# Side-chain replacements in a nanobody against human TIPE2

The target was human tumor necrosis factor alpha-induced protein 8-like protein 2 (TIPE2), a regulator of immune responses.

Target sequence: MESFSSKSLALQAEKKLLSKMAGRSVAHLFIDETSSEVLDELYRVSKEYTHSRPQAQRVIKDLIKVAIKVAVLHRNGSFGPSELALATRFRQKLRQGAMTALSFGEVDFTFEAAVLAGLLTECRDVLLELVEHHLTPKSHGRIRHVFDHFSDPGLLTALYGPDFTQHLGKICDGLRKLLDEGKL

The binder was a 121-residue nanobody with this starting sequence: DVQLVESGGGLVQAGGSLRLSCAASGFRFDLAMLYWGRQAPGKGREWVSFIVPDDGTNAYASSVKGRFTISRDNAKNTLYLQMNNLKPEDTALYYCAKVESFSSRRADVSWGQGTQVTVSS

Modelled complex:
Amino acid sequence: MESFSSKSLALQAEKKLLSKMAGRSVAHLFIDETSSEVLDELYRVSKEYTHSRPQAQRVIKDLIKVAIKVAVLHRNGSFGPSELALATRFRQKLRQGAMTALSFGEVDFTFEAAVLAGLLTECRDVLLELVEHHLTPKSHGRIRHVFDHFSDPGLLTALYGPDFTQHLGKICDGLRKLLDEGKL
Amino acid sequence: DVQLVESGGGLVQAGGSLRLSCAASGFRFDLAMLYWGRQAPGKGREWVSFIVPDDGTNAYASSVKGRFTISRDNAKNTLYLQMNNLKPEDTALYYCAKVESFSSRRADVSWGQGTQVTVSS
């Protein structure tokens, strides 16, 4: 019986990236326990929503690959001043999205999928601009795949509905911890 | 004792403006996520806006974006909602809420009692 592990996928993606970096040592990438737990829950939600293990694995794999590639660009000092401003804006938009997701999950408000979908689409657009001159069209496709999947109003409405209550709770717990720890 | 007291509501014609205030006490105002919500008769609670404590990150419901502005004044422990170009659909009881960042509990929310906004056509 095969179980999903975001840590295993992250290690595989790290090894592939290392084989492409001429003469550069890549330290173990930093998917901490909380981030791994959130990614594993996003996988489970995606699998249940799409009814497809391969589709869910593909979207989480793309997310991990994008995260690793952006982290390597940042760590290696590859971003110039205007791109560092975009990276700051991207982090601010991710925080905005995470806080909005927590708000709908923890405060008794009527869920509004369009708000969260719009914030995720903005995150996508800022990230695409940030990496425009650094990553391949294949990686740009991975970015669109991830954000378009999670910005789907149908998926978001299902996630905040009764069938995904436990999954949403775990995602919110992880997002809150990441925010409290300054990792988002 | 946490207290959240809204004021500034009233009757206004469509196209008009109002500024709501939420006076807060009994918690670390500068460390809390702060919200405006509204509720029209027979409807659920509608999220309007939030503002986070450290960098002022905010977001708005799509129905109010571009017309409403959330802000806060930490020196006065007061949250504001500037409402411009008001529409009859904005008629509701408006209330503020907080979630303290140190609580780490999903259900640890405190609500004000609200201030009525009525927009005539």

The site centered on a target helix carrying Arg95, Gln96, Met99, Ser103 and Glu106, and on the following loop with its hydrophobic Val107 and Phe109. Target Arg176, Leu179 and Asp180 formed a helical edge. The nanobody approached with its three binding loops (CDR1, CDR2 and CDR3) and part of its framework. Numbering here is sequential along each chain and follows no antibody scheme.

No experiment stands behind these structures or binding outcomes; all are predictions. Each variant was made from the baseline, meaning the best design up to that point.

1. The Thr57→His/Glu100→Tyr/Ser101→Arg variant was predicted to bind about as well as the starting baseline. In CDR2, His57 kept threonine's packing against target Gln96, reached target Leu119 and hydrogen-bonded to target Lys93 and Gln96. The CDR3 replacements made little contact. However, the pose shifted and binder Arg45 lost its hydrogen bonds to target Thr110, perhaps cancelling the gains.

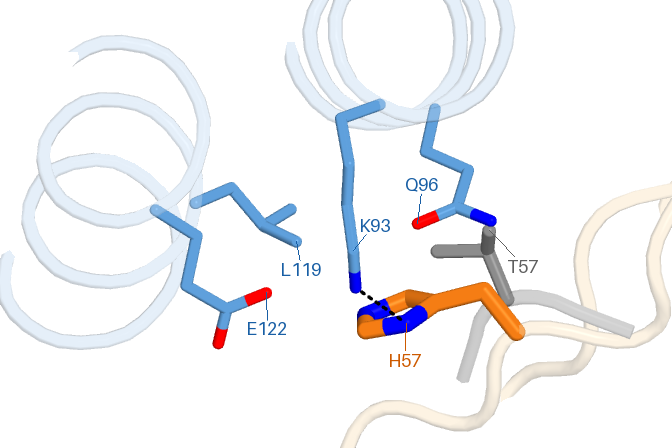
Thr57→His, with the old side chain in gray, the new one in orange, and target Lys93, Gln96, Leu119 and Glu122 in blue. Each close-up shows one of several predicted models, with close polar atoms joined by dashes; the text goes by what most predictions agree on, which may be fewer bonds.

2. For Met33→Asn/Phe50→Val/Arg106→His, computed affinity was similar to the baseline's. Binder Asn33 only grazed target Met99, where methionine had packed, and the smaller Val50 retained target Met99 but lost Thr100. In CDR3, His106 traded a salt bridge with target Asp173 for hydrogen bonds to the target backbone at Gly105 and Glu106, which may have compensated.

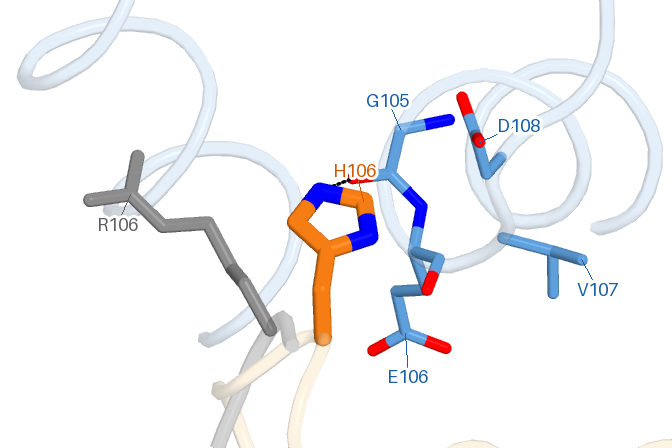
Arg106→His beside target Gly105, Glu106, Val107 and Asp108.

3. Phe50→Leu/Glu100→Lys/Arg106→Tyr was a predicted loss for binding. The nanobody adopted a different pose, with its residue 50 against target Phe109 instead of Met99 and Thr100. Binder Tyr106 kept none of arginine's contacts, and position 100 still had no stable partner. With the whole pose altered, no single replacement could be blamed.

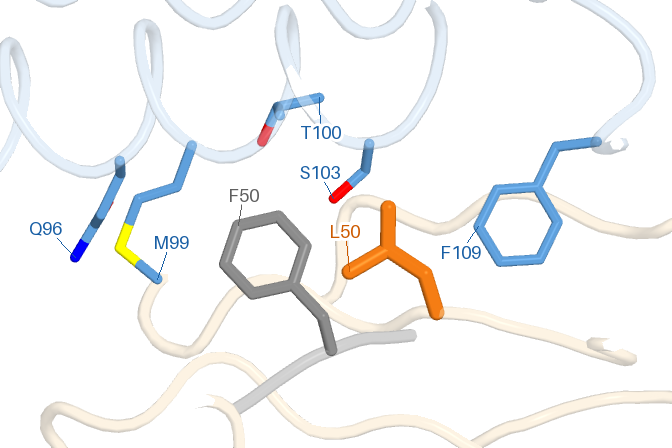
Phe50→Leu with target Met99, Thr100, Ser103 and Phe109.

4. Arg28→Thr/Met33→Lys/Asp54→Ser was evaluated next, and the result was modelled as a tighter binder. In CDR1, Met33 had simply rested against target Met99. Lysine is similarly long but ends in a charged hydrogen-bond donor, which engaged the target's Met99 backbone and Ser103 and formed a salt bridge with its Glu106. Binder Ser54 held target Arg95 by a hydrogen bond in place of a salt bridge, while position 28 stayed out of contact. All three replacements were carried forward.

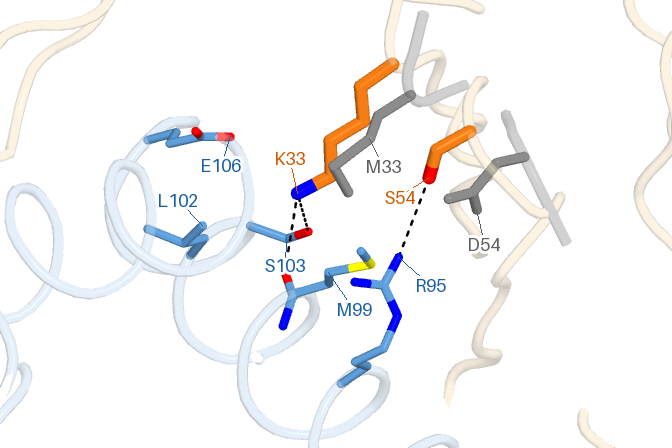
Met33→Lys/Asp54→Ser with target Arg95, Met99, Ser103 and Glu106.

5. The Leu31→Glu/Pro53→Ile/Val99→Ser variant was expected to bind more avidly than the baseline, and replaced it. Binder positions 31 and 53 had no lasting target contact before or after. Binder Val99 had brushed target Glu106 and Val107, whereas serine brushed only the former. The contacts did not explain the improvement.

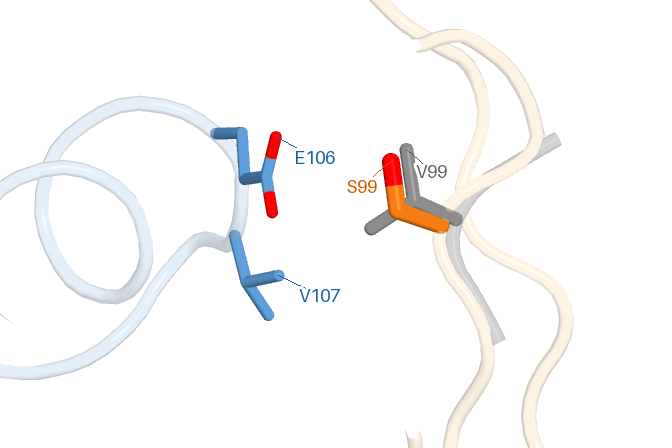
Val99→Ser near target Glu106 and Val107.

6. With Phe50→Thr/Phe102→Leu/Ser103→Tyr, predicted affinity was lower than the baseline's. Binder Thr50 gained a hydrogen bond to target Ser103 but left target Thr100, and binder Lys33 lost both its hydrogen bonds. In CDR3, Leu102 gave up phenylalanine's hold on target Arg176. New packing of binder Tyr103 against target Lys170 and Asp173 apparently could not repay these losses.

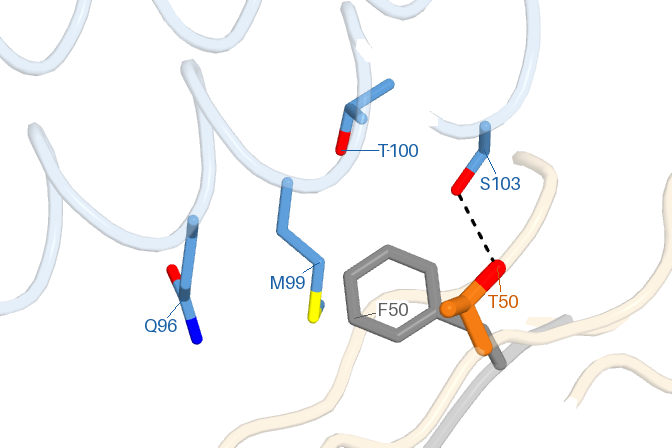
Phe50→Thr with target Gln96, Met99, Thr100 and Ser103.

7. Lys33→Met/Ser99→Val/Ser101→Asn was a large loss for computed binding. Binder Met33 still lay against target Met99, but its thioether could not donate lysine's hydrogen bonds, a plausible cause of the drop. Binder positions 99 and 101 had only marginal contacts to lose, although binder Tyr35 also let go of target Glu106 and Val107 while gaining a bond to target Ser103.

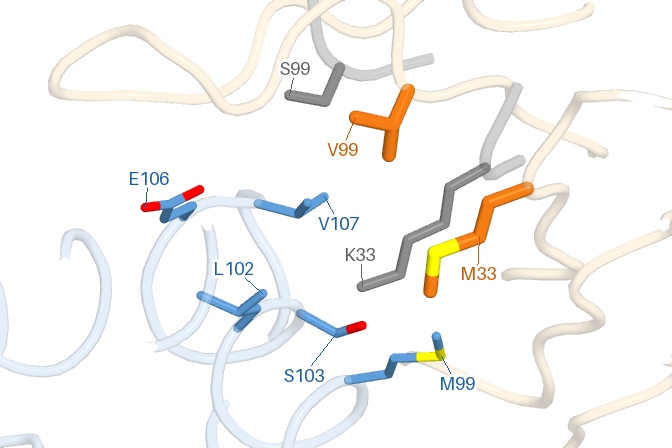
Lys33→Met/Ser99→Val with target Met99, Ser103, Glu106 and Val107.

8. Val52→Trp/Asp55→Glu/Ser99→Tyr produced a binder predicted to be about as tight as the baseline. Binder Trp52 extended from target Met99 to Arg95 and Leu179, and binder Glu55 preserved the salt bridge to target Arg95. Binder Tyr99 packed against target Met99 and Val107 and hydrogen-bonded to target Glu106. Meanwhile binder Lys33 lost its hydrogen bonds, suggesting that the extra bulk merely exchanged one set of interactions for another.

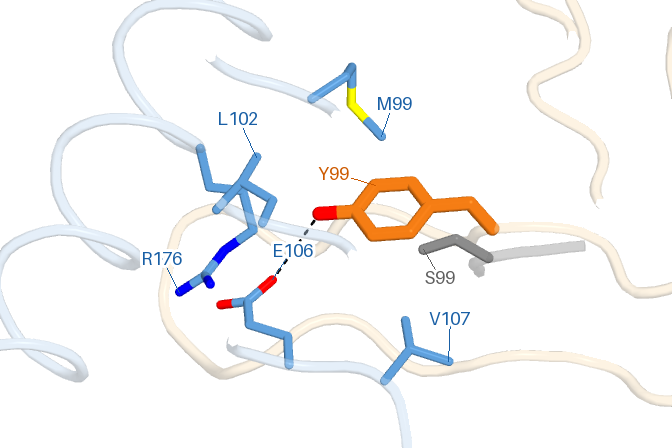
Ser99→Tyr among target Met99, Leu102, Glu106, Val107 and Arg176.

9. The Ser101→Leu variant was predicted to bind more avidly and became the baseline. In CDR3, serine had only skimmed target Glu106 and Arg176, whereas leucine settled against target Met99, a natural pairing of nonpolar side chains. Binder Thr57 and Phe102 also gained packing against target Gln96 and Asp180, respectively. The gain belonged to this one replacement, though it may have acted partly through those other residues.

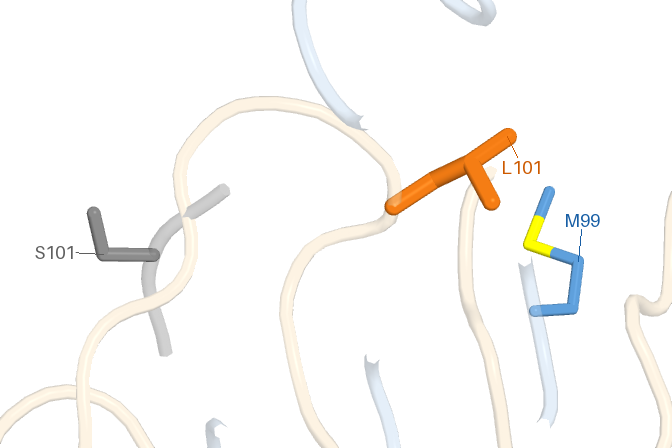
Ser101→Leu beside target Met99.

10. For Asp55→Glu, modelled affinity was similar to the baseline's. The longer acid kept the salt bridge to target Arg95, so either length seemed acceptable. Elsewhere, binder Arg106 gained a salt bridge to target Asp173, while binder Lys33 and Leu101 lost their packing against target Met99.

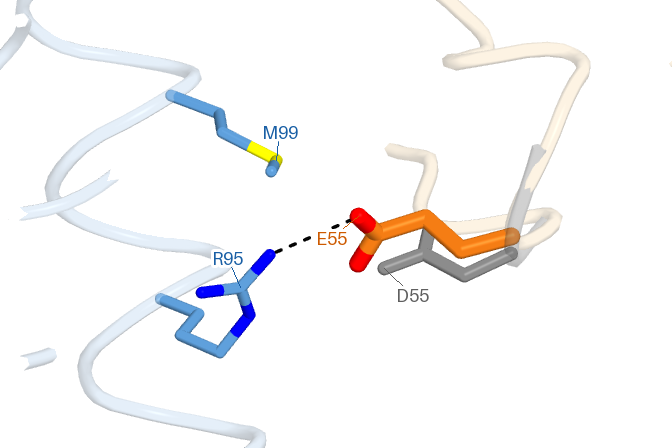
Asp55→Glu with target Arg95 and Met99.

11. Asn58→Gly/Glu100→Asp/Leu101→Asn was a loss for predicted binding. Binder Gly58 retained the hydrogen bond to target Gln96, which needed only its backbone, and binder position 100 remained unengaged. The polar Asn101 gave up leucine's contact with target Met99, and binder Lys33 and Val109 also lost packing. Thinner nonpolar contact or glycine's added flexibility could have contributed.

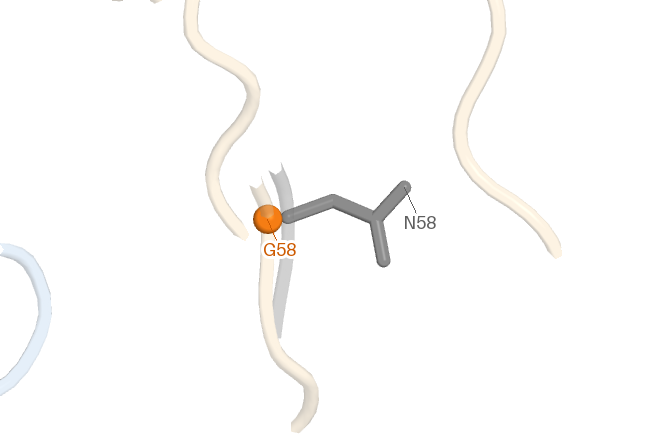
Asn58→Gly, with no target residue near enough to be drawn.

12. Tyr35→Val/Phe102→Leu/Arg106→Lys gave a binder computed to be looser than the baseline. The ring of binder Tyr35 had spanned target Ser103, Val107 and Phe109, but valine reached only the last. Binder Leu102 met target Met99 instead of Leu179 and Asp180, and binder Lys106 lost arginine's faint contacts. Removing two broad aromatic surfaces was a likely cost, though their effects could not be separated.

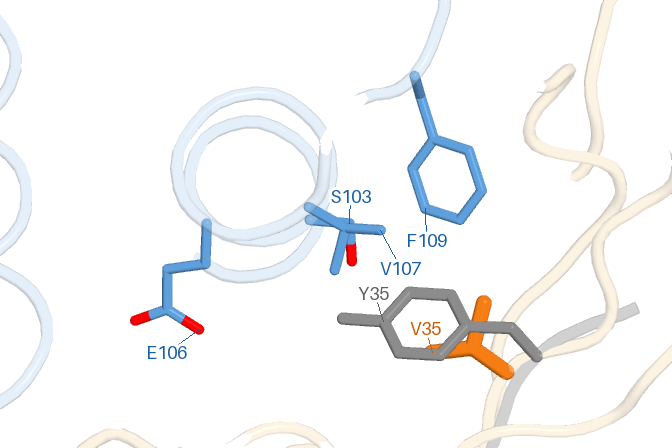
Tyr35→Val with target Ser103, Glu106, Val107 and Phe109.

13. The Leu101→Tyr variant was expected to bind about as well as the baseline. Tyrosine lay against target Arg176 rather than Met99, and binder Phe102 lost contact with target Asp180. Aromatic rings often sit well against arginine, so this position may have found an equivalent partner.

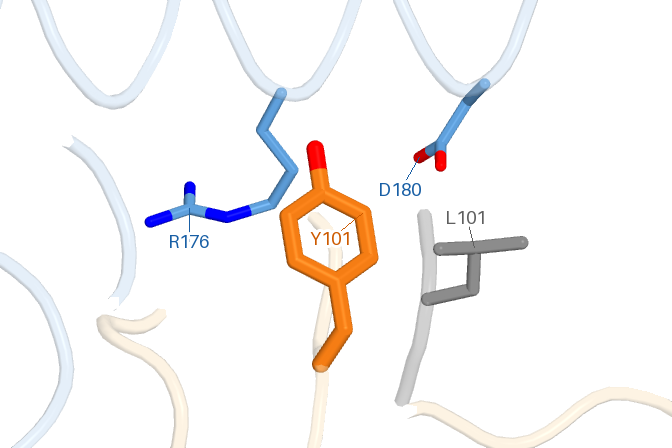
Leu101→Tyr near target Arg176 and Asp180.

14. With Leu101→Val/Phe102→Tyr/Ser104→Asn, predicted affinity was again similar. The shorter binder Val101 no longer reached target Met99. Binder Tyr102 left target Leu179 and Asp180 to hydrogen-bond with target Glu106 and Arg176, while the backbone bond from binder position 104 moved from target Arg176 to Asp173. CDR3 appeared able to take several comparable arrangements.

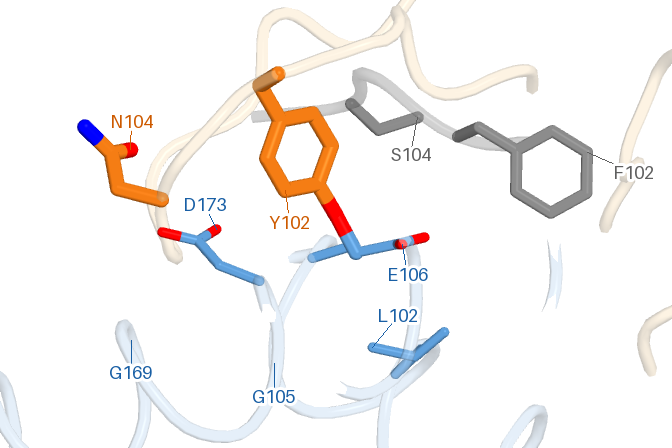
Phe102→Tyr/Ser104→Asn with target Leu102, Gly105, Glu106, Gly169 and Asp173.

15. Arg106→Tyr was binding-neutral in the prediction. Arginine had made only glancing contact, whereas tyrosine lay along the target from Gly105 to Asp108. At the same time, binder Leu101 and Phe102 lost their packing against target Met99 and Asp180, respectively, so a gain in one part of CDR3 may have been paid for in another.

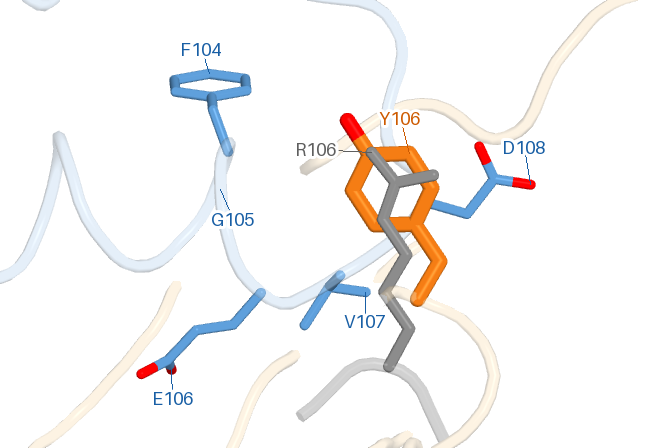
Arg106→Tyr alongside target Phe104 through Asp108.

16. Asp30→Ser/Lys33→Met/Ser99→Ala yielded a binder modelled as far looser than the baseline. Binder Met33 made no hydrogen bonds and scarcely reached target Met99 and Ser103, and binder Leu101 also came away from target Met99. Binder positions 30 and 99 had little or no contact either way, which pointed to the missing lysine without proving it responsible.

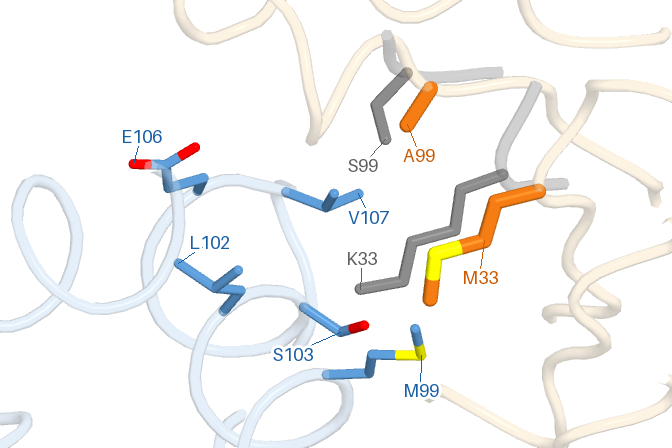
Lys33→Met/Ser99→Ala with target Met99, Ser103, Glu106 and Val107.

17. The Lys33→Met variant was predicted to bind far less avidly than the baseline. Methionine preserved the packing against target Met99 but lost the hydrogen bonds to that residue's backbone and to target Ser103. A new bond from binder Tyr35 to target Ser103 did not rescue it. This single replacement isolated the lysine's importance and suggested that its value lay in the charged tip.

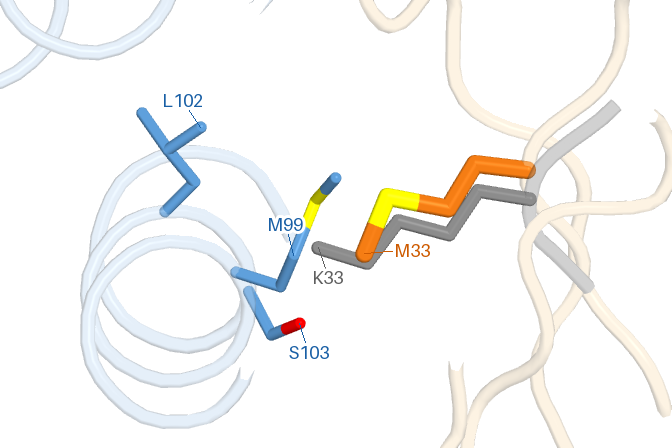
Lys33→Met with target Met99, Leu102 and Ser103.

18. For Ser99→Ala/Leu101→Ser/Ala107→Gly, computed affinity was similar to the baseline's. Leucine's contact with target Met99 disappeared, but binder Ala99, Tyr35 and Phe102 all gained packing against target Glu106, which binder Ser101 and Gly107 lightly touched. These contacts may have made up for the leucine, whose advantage seemed to depend on its neighbors.

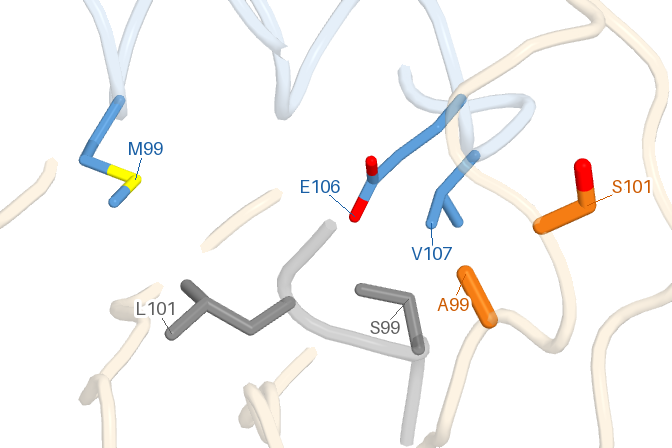
Ser99→Ala/Leu101→Ser with target Met99, Glu106 and Val107.

19. Ile53→Trp/Thr57→Ser/Leu101→Ser was a large predicted loss for binding. Binder position 57 moved from target Gln96 to Met99, binder Ser101 had no stable contact, and binder Lys33 and Val109 lost packing against target Met99 and Val107, respectively. Binder Trp53, like isoleucine, had no target partner. Its bulk might have disturbed CDR2, but the contacts did not fully explain the size of the drop.

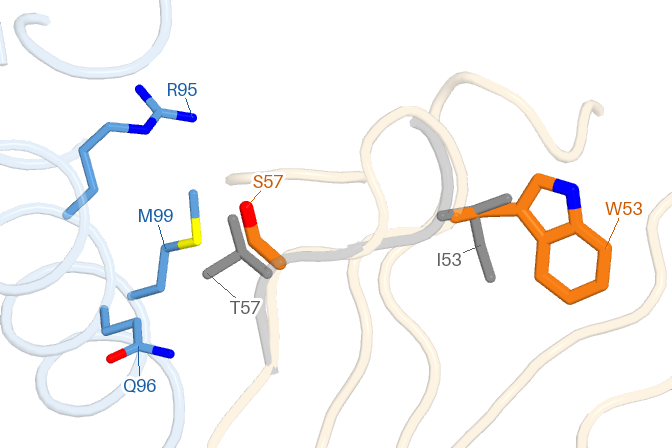
Ile53→Trp/Thr57→Ser with target Arg95, Gln96 and Met99.

The best design overall was variant 9, carrying Arg28→Thr/Leu31→Glu/Met33→Lys/Pro53→Ile/Asp54→Ser/Val99→Ser/Ser101→Leu. It was predicted to bind far better than the starting nanobody, and its interface was modelled with confidence.

Final sequence: DVQLVESGGGLVQAGGSLRLSCAASGFTFDEAKLYWGRQAPGKGREWVSFIVISDGTNAYASSVKGRFTISRDNAKNTLYLQMNNLKPEDTALYYCAKSELFSSRRADVSWGQGTQVTVSS

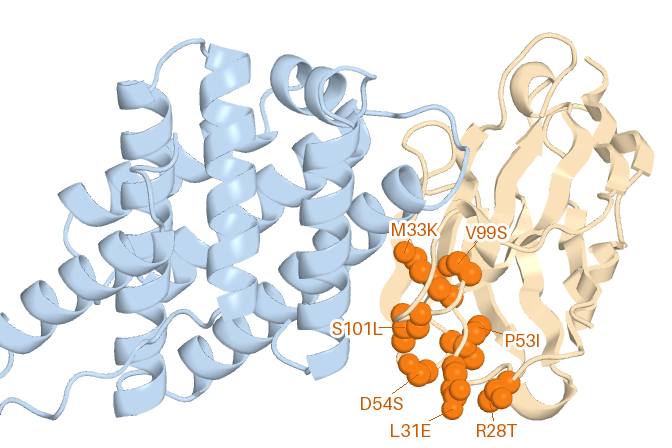
The final complex, with the target in pale blue, the binder in pale orange and side chains that differ from the start as orange spheres.

What the predictions favored most clearly was lysine at binder position 33, where it could lie against target Met99 and donate hydrogen bonds to that residue's backbone and to target Ser103. Every return to methionine brought a large predicted loss.

Around that polar anchor, the favored design placed aromatic and nonpolar side chains. Binder Tyr35, Trp47, Val109 and Trp111 covered the target patch around Val107 and Phe109, while binder Phe50, Val52 and Leu101 gathered around target Met99. An acid of either length at binder position 55 paired with target Arg95. Binder Thr57 and Asn58 met target Gln96, and framework Arg45 and Ser62 hydrogen-bonded to target Thr110 and Glu112, respectively. Most of these positions were never varied alone, so their roles rested mainly on the modelled contacts.

In CDR3, the predictions preferred leucine to serine at position 101 when nothing else changed, and accepted tyrosine there and at position 106. They suggested caution about shrinking binder Tyr35 or Phe50, although that evidence came from combined replacements and one variant with Val50 held level. They gave no reason to add bulk merely for more contact, since new interactions often came at the expense of existing ones.